The binder covers a mostly helical surface of a DUF2267 domain-containing protein from Streptomyces, where two helical stretches and their neighbouring loops mix charged, polar and aromatic side chains. The binder is a 66-residue minibinder that meets this surface mainly with its first and third helices.

Target sequence: MTVTTVTTTQDRATATTPGAGVDADGWPALIDAVRDAGQYPTRAEAERITRIVLSALGGHVTGEERVDLARALPAEAARVIASQIPATRPLTAAEFVDSVAARIEGATPATARWDVSSVLSVLPPRVGKDLVNRILAELPPGYALLFGLPELTRAA

Starting binder: DEFEKFEIIRAMLQKAGKDIESLEELIEFLEKLLDSVDDDEPEFYEFLRKLIKRLKKRLEEMKAEQ

Folding the sequences together gives this model.
């Protein structure tokens, strides 16, 4: 839900009347959302999974969408994404999941898919569906479900 | 096909209440689902097994906070 706050936690909000409630220190809240989505036992595990998946995502988002994504996320998430070398060609959704699985000890394709979607599915309400749809337009079919969206027929 | 199974499970997790009773009911349902998984779906079986283990650990933590 976009922020409906009538107040901010800052004093006079002289520099803090932003629109959508994006802030630089939303990283803990993002990790908590991932922990809930993936049912991770600890915040530390949720953070590790989040970093791996965002790092993989950073290799697949280019152009204006990459800038917009980094701007809409907490600073730490933006830094993880921005530090990645963009791929020349995006992986299929299955290859993307496999690439994440390779970075998680003991992962199977099924558990890696769960981990991927546990991170990506918290993004649309945070960065806006419009941006996610623009990202999906540049990706092969299958990524919409990883973002928790019902569009099964979206083509790249 | 596999996507539908994950979508259903995630929707159930999102819909479930955060209280102990709701989590116990969810775990019970998932254990029954695990028992019904076909022998030719070993990856889905292992996924469910790990998910149930995570949920049980979370349940224990919630009970310890009581």
């Amino acid at each position: 839900m976009t922020v409906t706050t009538v107040t901010t936690t800052q004093d006079r909000a002289t520099a803090t009347t932003p629109g959508a409630g994006v802030d630089a220190d939303g990283w803990p809240a993002l990790i908590d959302a991932v922990r809930d989505a993936g049912q991770y036992p600890t915040r530390a595990e949720a953070e590790r999974i989040t970093r791996i998946v965002l790092s993989a995502l950073g290799g697949h988002v280019t152009g204006e969408e990459r800038v917009d994504l980094a701007r809409a996320l907490p600073a730490e998430a933006a830094r993880v994404i921005a530090s990645q070398i963009p791929a020349t060609r995006p992986l299929t959704a299955a290859e993307f999941v496999d690439s994440v699985a390779a970075r998680i000890e003991g992962a199977t394709p099924a558990t890696a898919r769960w981990d991927v979607s546990s991170v990506l599915s918290v993004l649309p309400p945070r960065v806006g569906k419009d941006l996610v749809n623009r990202i999906l337009a540049e990706l092969p079919p299958g990524y919409a479900l990883l973002f928790g969206l019902p569009e099964l027929t979206r083509a790249a | 096909d596999e996507f539908e199974k994950f979508e259903i499970i995630r929707a159930m997790l999102q819909k479930a209440g955060k209280d102990i009773e709701s989590l116990e009911e969810l775990i019970e349902f998932l254990e029954k689902l695990l028992d019904s998984v076909d022998d030719d779906e070993p990856e889905f079986y292992e996924f469910l097994r790990k998910l149930i283990k995570r949920l049980k650990k979370r349940l224990e933590e919630m009970k310890a906070e009581q």

All structures and binding effects here come from computation, not measurement. Each candidate is built from the running best and compared with it. Replacements are always in the binder, and the residues they touch belong to the target.

Q: Binder K50, in helix 3, lies against target T111 and hydrogen-bonds to the G106 backbone. Is K50N likely to be harmful to binding?

A: No, it is predicted to be neutral, and the starting design stays. Asparagine only grazes T111 and loses the hydrogen bond, which therefore seems dispensable.

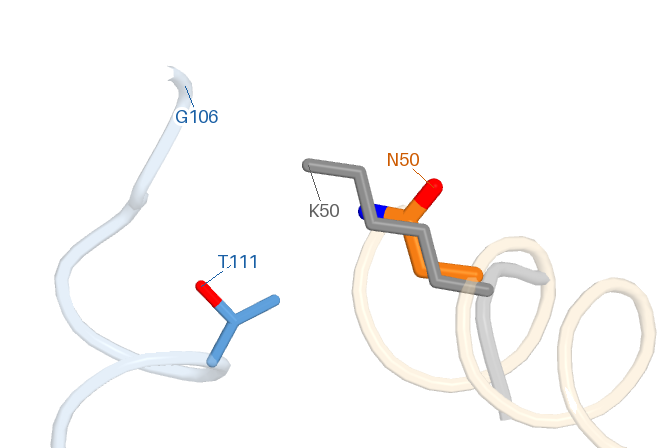
K50N beside target G106 and T111, with the old side chain gray, the new one orange and target residues blue. These views use one predicted model apiece and draw its polar contacts as dashes; some don't hold up in repeat predictions, and the text doesn't count them.

Q: Starting from the same lysine, is the K50Y variant a weaker or stronger partner for the target?

A: Stronger, by prediction, and K50Y is carried forward. Tyrosine rests against T111, probably covering more surface than asparagine can. Later models also show it hydrogen-bonding to target D115.

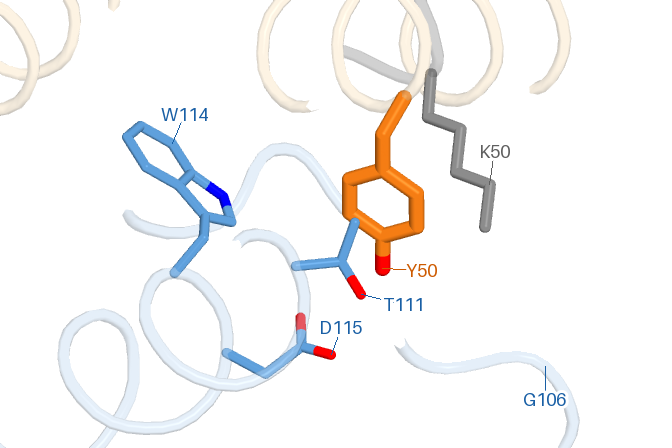
K50Y with target G106, T111, W114 and D115.

Q: Binder R10, in helix 1, lies against target W114 and hydrogen-bonds to S117, S118 and the A37 backbone. Loop residue K18 grazes D36. In helix 3, R58 pairs with D36, bonds to Q39 and touches P41, while E61 touches T42. Would you expect R10Q, K18T, R58H and E61Q together to destabilise the complex?

A: Yes, it is likely greatly destabilised, and the candidate is dropped. No reliable binding arrangement emerges. Losing several polar anchors at once may explain this, but no single replacement can be blamed.

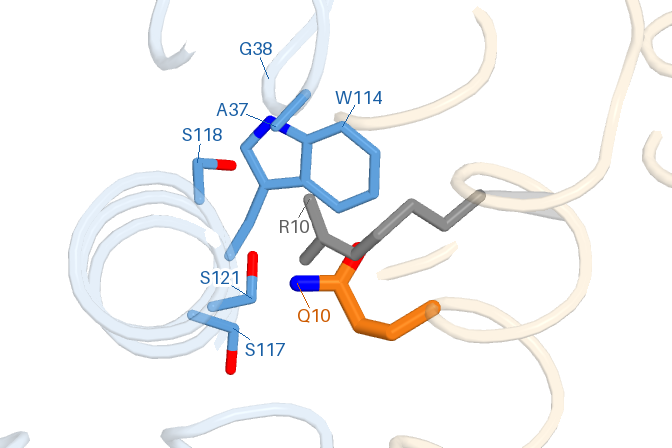
R10Q with target A37, G38, W114, S117, S118 and S121.

Q: Besides its salt bridge to target D36 and hydrogen bond to Q39, binder R58 sits near the like-charged R35. Could R58M give the binder a tighter hold?

A: No, the predicted hold stays similar, and arginine remains. Methionine simply leans on Q39. Relief from repulsion may offset the lost polar bonds.

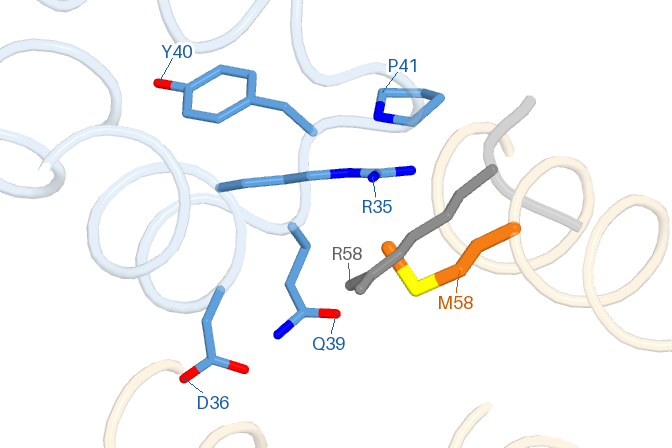
R58M with target R35, D36, Q39, Y40 and P41.

Q: Binder R10 links target A37 to W114, S117 and S118. Is R10H likely to be harmful to binding?

A: Yes, it is predicted to be very harmful, and is discarded. The binder's placement becomes uncertain, so contacts cannot be read. In this design, the shorter histidine may struggle to stand in for arginine.

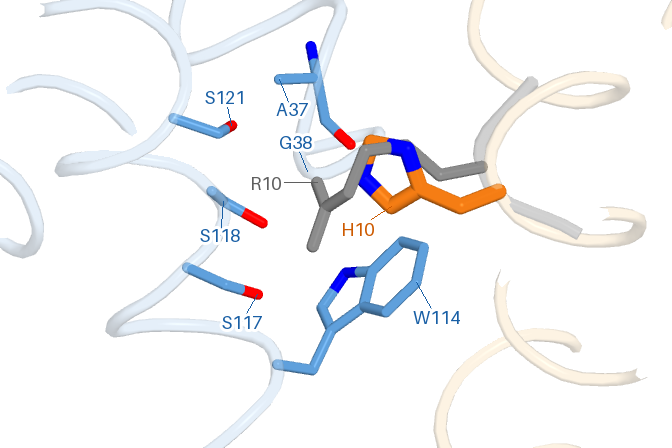
R10H, laid onto the earlier design's pose, with target A37, G38, W114, S117, S118 and S121.

Q: Binder L13, in helix 1, touches target Q39 and W114, and K18 grazes D36. Q14 in helix 1 and L33 in helix 2 have no lasting contacts. Is the variant with L13V, Q14R, K18R and L33T a weaker or stronger partner?

A: Much stronger, the prediction suggests, and all four are carried forward. V13 keeps leucine's partners, R18 forms a salt bridge with D36, and R14 and T33 make no lasting contact. Binder G17 gains a backbone hydrogen bond to Q39, and binder F6 reaches W114. A closer overall fit is plausible, but the credit cannot be divided.

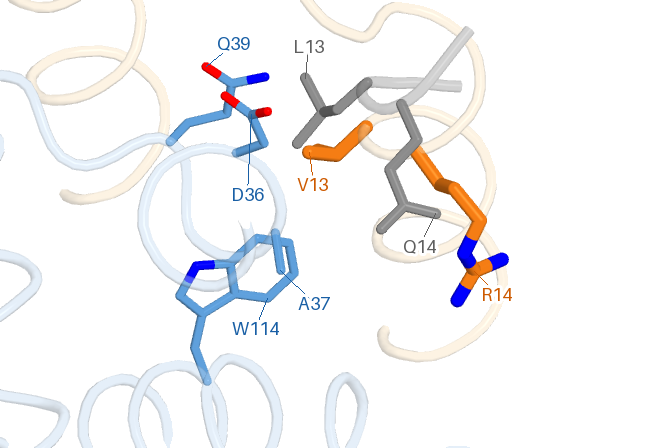
L13V and Q14R with target D36, A37, Q39 and W114.

Q: Binder F3, early in helix 1, only brushes target R113. Would you expect F3E to destabilise the complex?

A: No, stability likely stays the same, and F3 remains. Glutamate pairs with R113 and touches L145, while binder Y50 loses its bond to D115. A salt bridge at an exposed edge may earn little, since water competes for both charges.

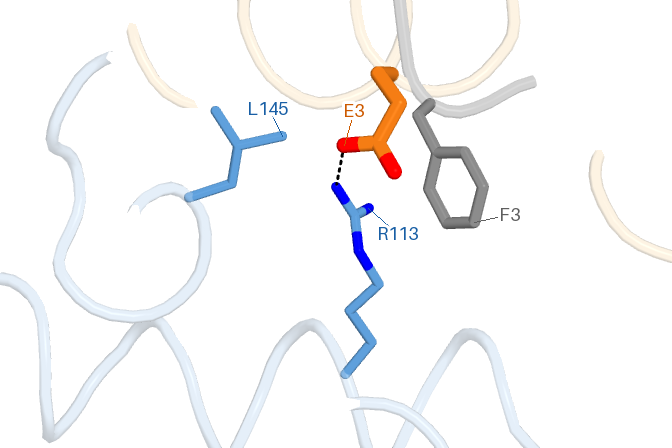
F3E with target R113 and L145.

Q: Binder F6, in helix 1, rests on target R113 and W114. R58 engages R35, D36, Q39 and P41, E61 touches P41, and E65, at the end of helix 3, grazes R35. Could F6V, R58Q, E61Q and E65K tighten the hold?

A: No, the predicted hold is far looser, and the set is dropped. The complex cannot be modelled with confidence. Shrinking F6 while putting a positive charge near R35 may hurt, though neither effect is isolated.

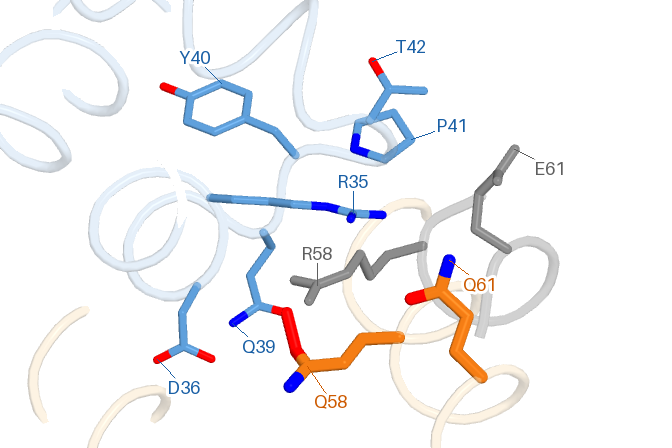
R58Q and E61Q with target R35, D36, Q39, Y40, P41 and T42.

Q: Binder F6 touches target R113 and W114, and L23, in helix 2, grazes Q39. In helix 3, L51 touches W114, while R54 pairs with D115, bonds to the G38 backbone and lies along Q39, Y40 and P41. Are F6I, L23M, L51Y and R54K likely to be harmful together?

A: Yes, likely harmful, so none is kept. I6 retains only W114, M23 meets Q39, and Y51 bonds to G38 while touching W114. K54 switches its salt bridge to E45, and binder Y50 also lets go of D115. Leaving that aspartate unpartnered could contribute.

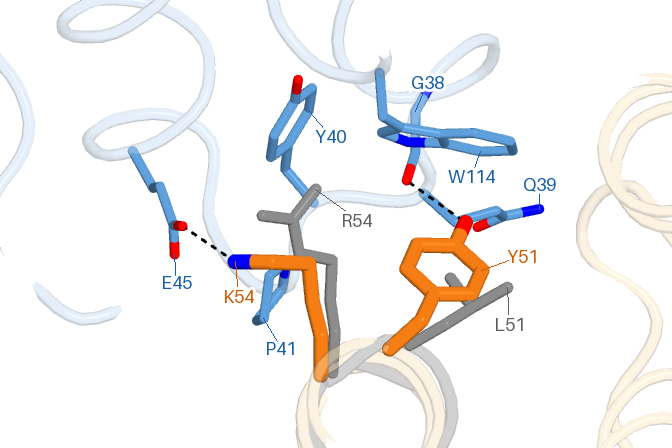
R54K and L51Y, with the old binder laid onto the new pose, beside target G38, Q39, Y40, P41, E45 and W114.

Q: In the present running best, binder R10 bonds to the target A37 and W114 backbones and to S117 and S118. Is the R10H variant a weaker or stronger partner here?

A: Far weaker, by prediction, so arginine stays. Histidine keeps the bonds to A37 and S118 but not those to W114 and S117. Binder F6 and I9 also leave W114, suggesting that helix 1 shifts to accommodate it.

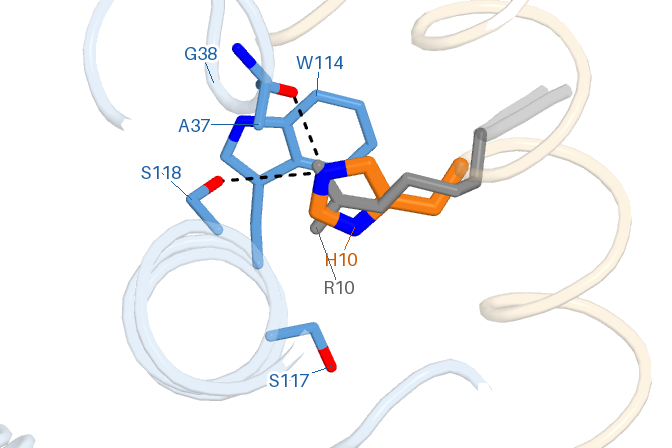
R10H with target A37, G38, W114, S117 and S118.

Q: Binder F3 brushes target R113, F6 touches R113 and W114, and R10 holds its hydrogen-bond network. M62, in helix 3, has no lasting contact. Would you expect F3E, F6M, R10H and M62S to destabilise the complex?

A: Yes, a large destabilisation is predicted, and the candidate is set aside. E3 and S62 find no steady partner, M6 touches A110, and H10 touches W114 without hydrogen bonds. Binder Y50 and R54 both lose D115, so the damage seems to extend into helix 3.

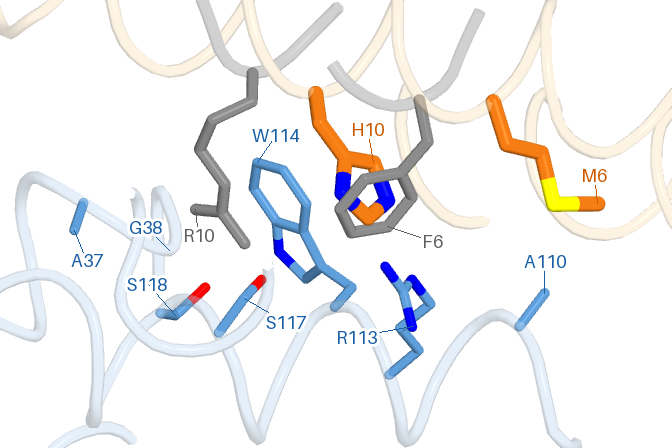
R10H and F6M with target A37, G38, A110, R113, W114, S117 and S118.

Q: Binder F47, in helix 3, nestles against target A110, T111 and W114. Could F47Y give a tighter hold?

A: No, a far looser hold is predicted, and F47 stays. Tyrosine loses T111, binder F6 and I9 leave W114, and binder R54 loses its bond to G38. The added hydroxyl may disturb the packing in this particular design.

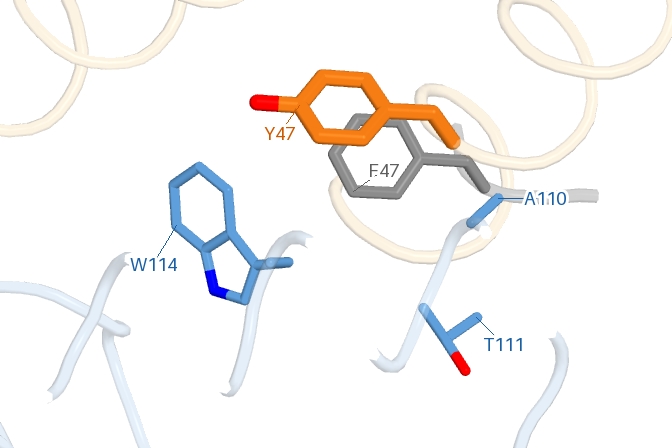
F47Y with target A110, T111 and W114.

Q: Binder E43, in helix 3, makes glancing contact with target A110. Is E43M likely to be harmful to binding?

A: Yes, likely harmful, and it is not adopted. Methionine touches P109 instead. The contacts do not explain the loss.

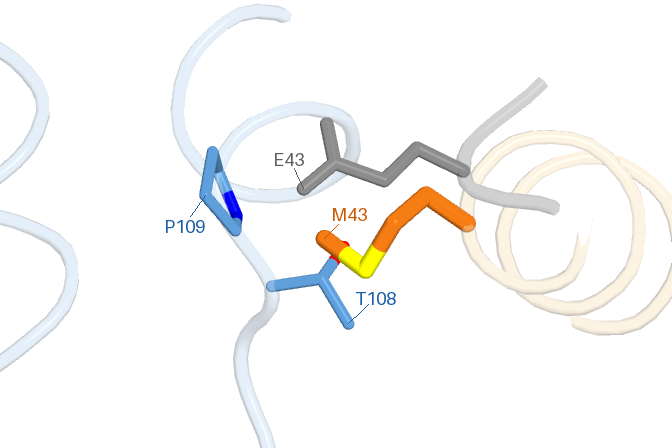
E43M with target T108 and P109.

Q: Binder L51 presses against target W114. Is the L51G variant a weaker or stronger partner?

A: Stronger, the model suggests, and G51 is carried forward. Glycine hardly reaches W114, and binder F6 and I9 lose it too, but binder E7 gains L145 and G148, and binder R14 gains S121. Although glycine usually weakens helices, the freed space may let the binder settle differently.

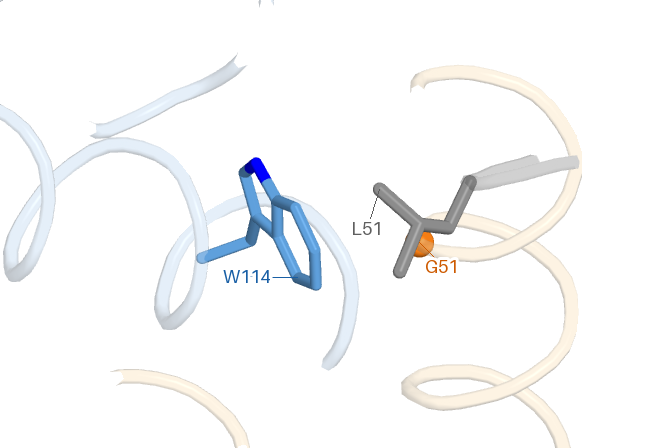
L51G with target W114.

Q: Binder E4, in helix 1, pairs with target R154, and R10 bonds to A37, S117 and S118. In helix 3, K57 and E61 touch P41, and E61 also pairs with R35. Would you expect E4Q, R10H, K57Q and E61V to destabilise the complex?

A: No, it is likely stabilised, and all four join the running best. Q4 grazes L145, while Q57 and V61 touch P41. H10 bonds to A37 and S118 and lies against W114 and S117. Histidine fared badly before, so either G51 or the accompanying replacements may make it acceptable; nothing shows that it helps by itself.

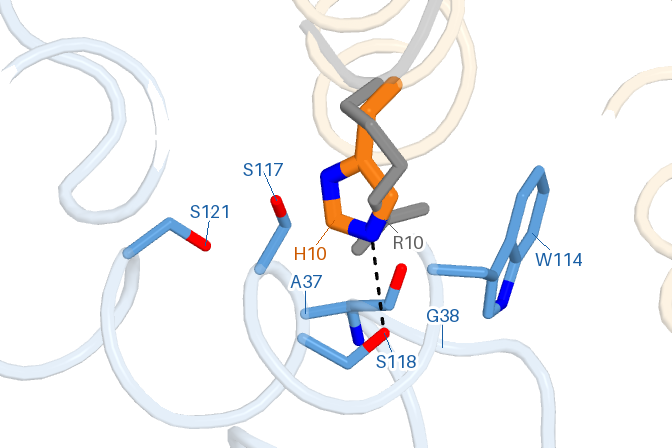
R10H with target A37, G38, W114, S117, S118 and S121.

Q: Binder R18 pairs with target D36, and G51 hardly reaches W114. Loop residue D19 and helix 2 residue E28 lack lasting contacts. Could R18K, D19S, E28K and G51A tighten the hold?

A: No, the predicted hold stays similar, and the running best is unchanged. K18 keeps the salt bridge, A51 touches W114, and S19 and K28 remain out of contact. Binder H10 rearranges its hydrogen bonds and G17 loses its bond to Q39, so gains and losses may cancel.

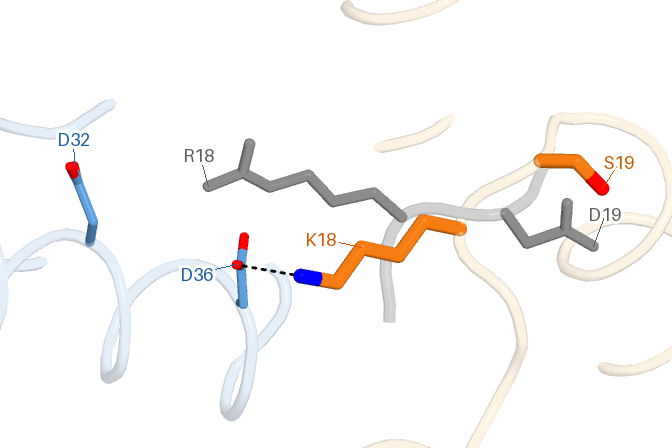
R18K and D19S with target D32 and D36.

Q: Binder F6 touches target R113, H10 bonds to A37 and S118, E43 touches A110, and F47 meets A110, R113 and W114. Are F6Y, H10F, E43A and F47Y likely to be harmful together?

A: No, likely neutral, and they are not kept. Y6 retains R113, A43 grazes A110, and Y47 retains R113 and W114. F10 lies against A37, G38, W114, S117 and S118, perhaps making up for lost hydrogen bonds through packing. The earlier penalty for F47Y apparently depends on context.

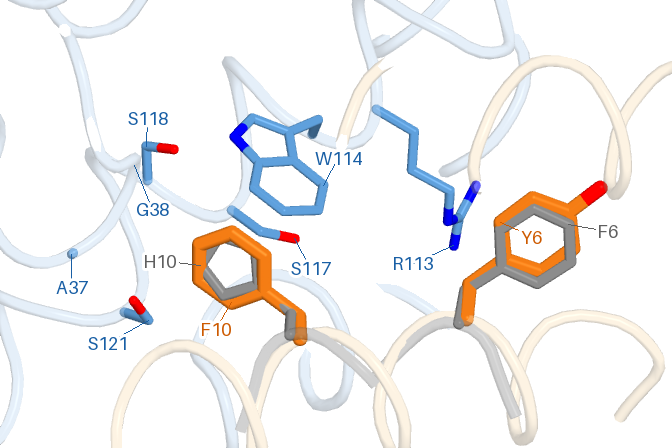
H10F and F6Y with target A37, G38, R113, W114, S117, S118 and S121.

Q: Binder H10 sits among target A37, W114, S117 and S118. Is the H10Y variant a weaker or stronger partner?

A: Far weaker, by prediction, so H10 stays. Tyrosine keeps the same contacts and binder E7 gains a bond to S117, leaving the drop unexplained. Ring size alone is an incomplete answer, since phenylalanine was tolerated alongside other replacements.

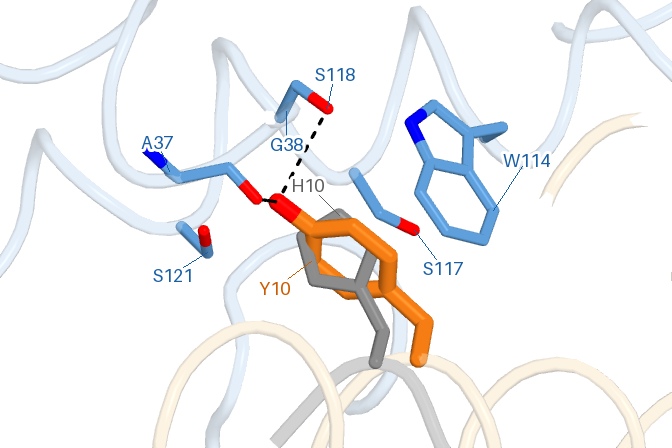
H10Y with target A37, G38, W114, S117, S118 and S121.

Q: Binder R18 lies against target D36 and forms a salt bridge with it. Would you expect R18K alone to destabilise the complex?

A: No, stability likely stays the same, and R18 remains. Lysine preserves both interactions, suggesting that either positive side chain serves.

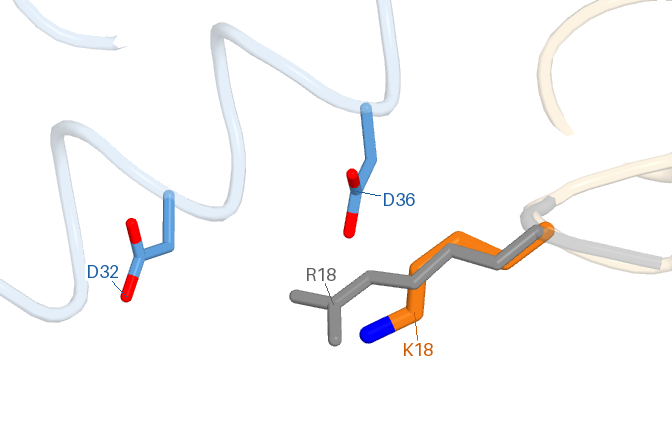
R18K with target D32 and D36.

The best design overall carries E4Q, R10H, L13V, Q14R, K18R, L33T, K50Y, L51G, K57Q and E61V. It is predicted to bind far better than the start, with a confidently modelled interface.

Final binder: DEFQKFEIIHAMVRKAGRDIESLEELIEFLEKTLDSVDDDEPEFYEFLRYGIKRLKQRLEVMKAEQ

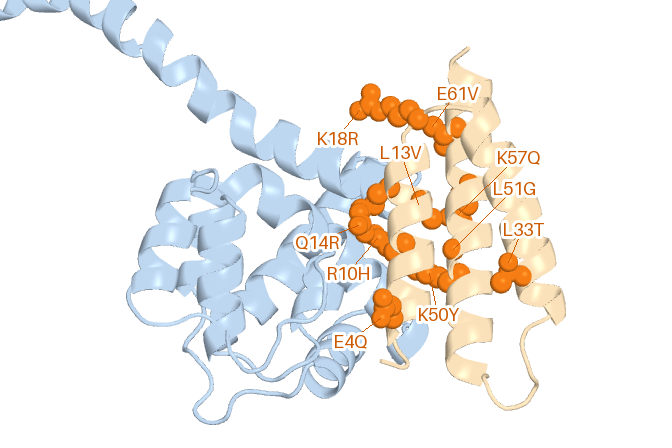
The whole final complex, with the target pale blue, the binder pale orange and the side chains that differ from the start as orange spheres.

The predictions favor a binder that surrounds target W114, using phenylalanine at 47, tyrosine at 50 and a modest hydrophobic side chain at 13. Tyrosine 50 also covers target T111 and bonds to D115, while position 51 does well when very small. Binder position 10, between target A37 and S118, is especially sensitive: arginine suits the earlier designs, and histidine works only in the later setting.

Along target D36 to P41, the favored design has a positive residue at 18 and arginines at 54 and 58, although methionine is tolerated at 58. Uncharged residues at 57 and 61 cover target P41, and an aromatic residue at 6 meets target R113.

The predictions argue against introducing tyrosine on its own at 10 or 47, or methionine at 43. They also show that an extra salt bridge need not help, and that a replacement deserves testing again once its neighbours have changed.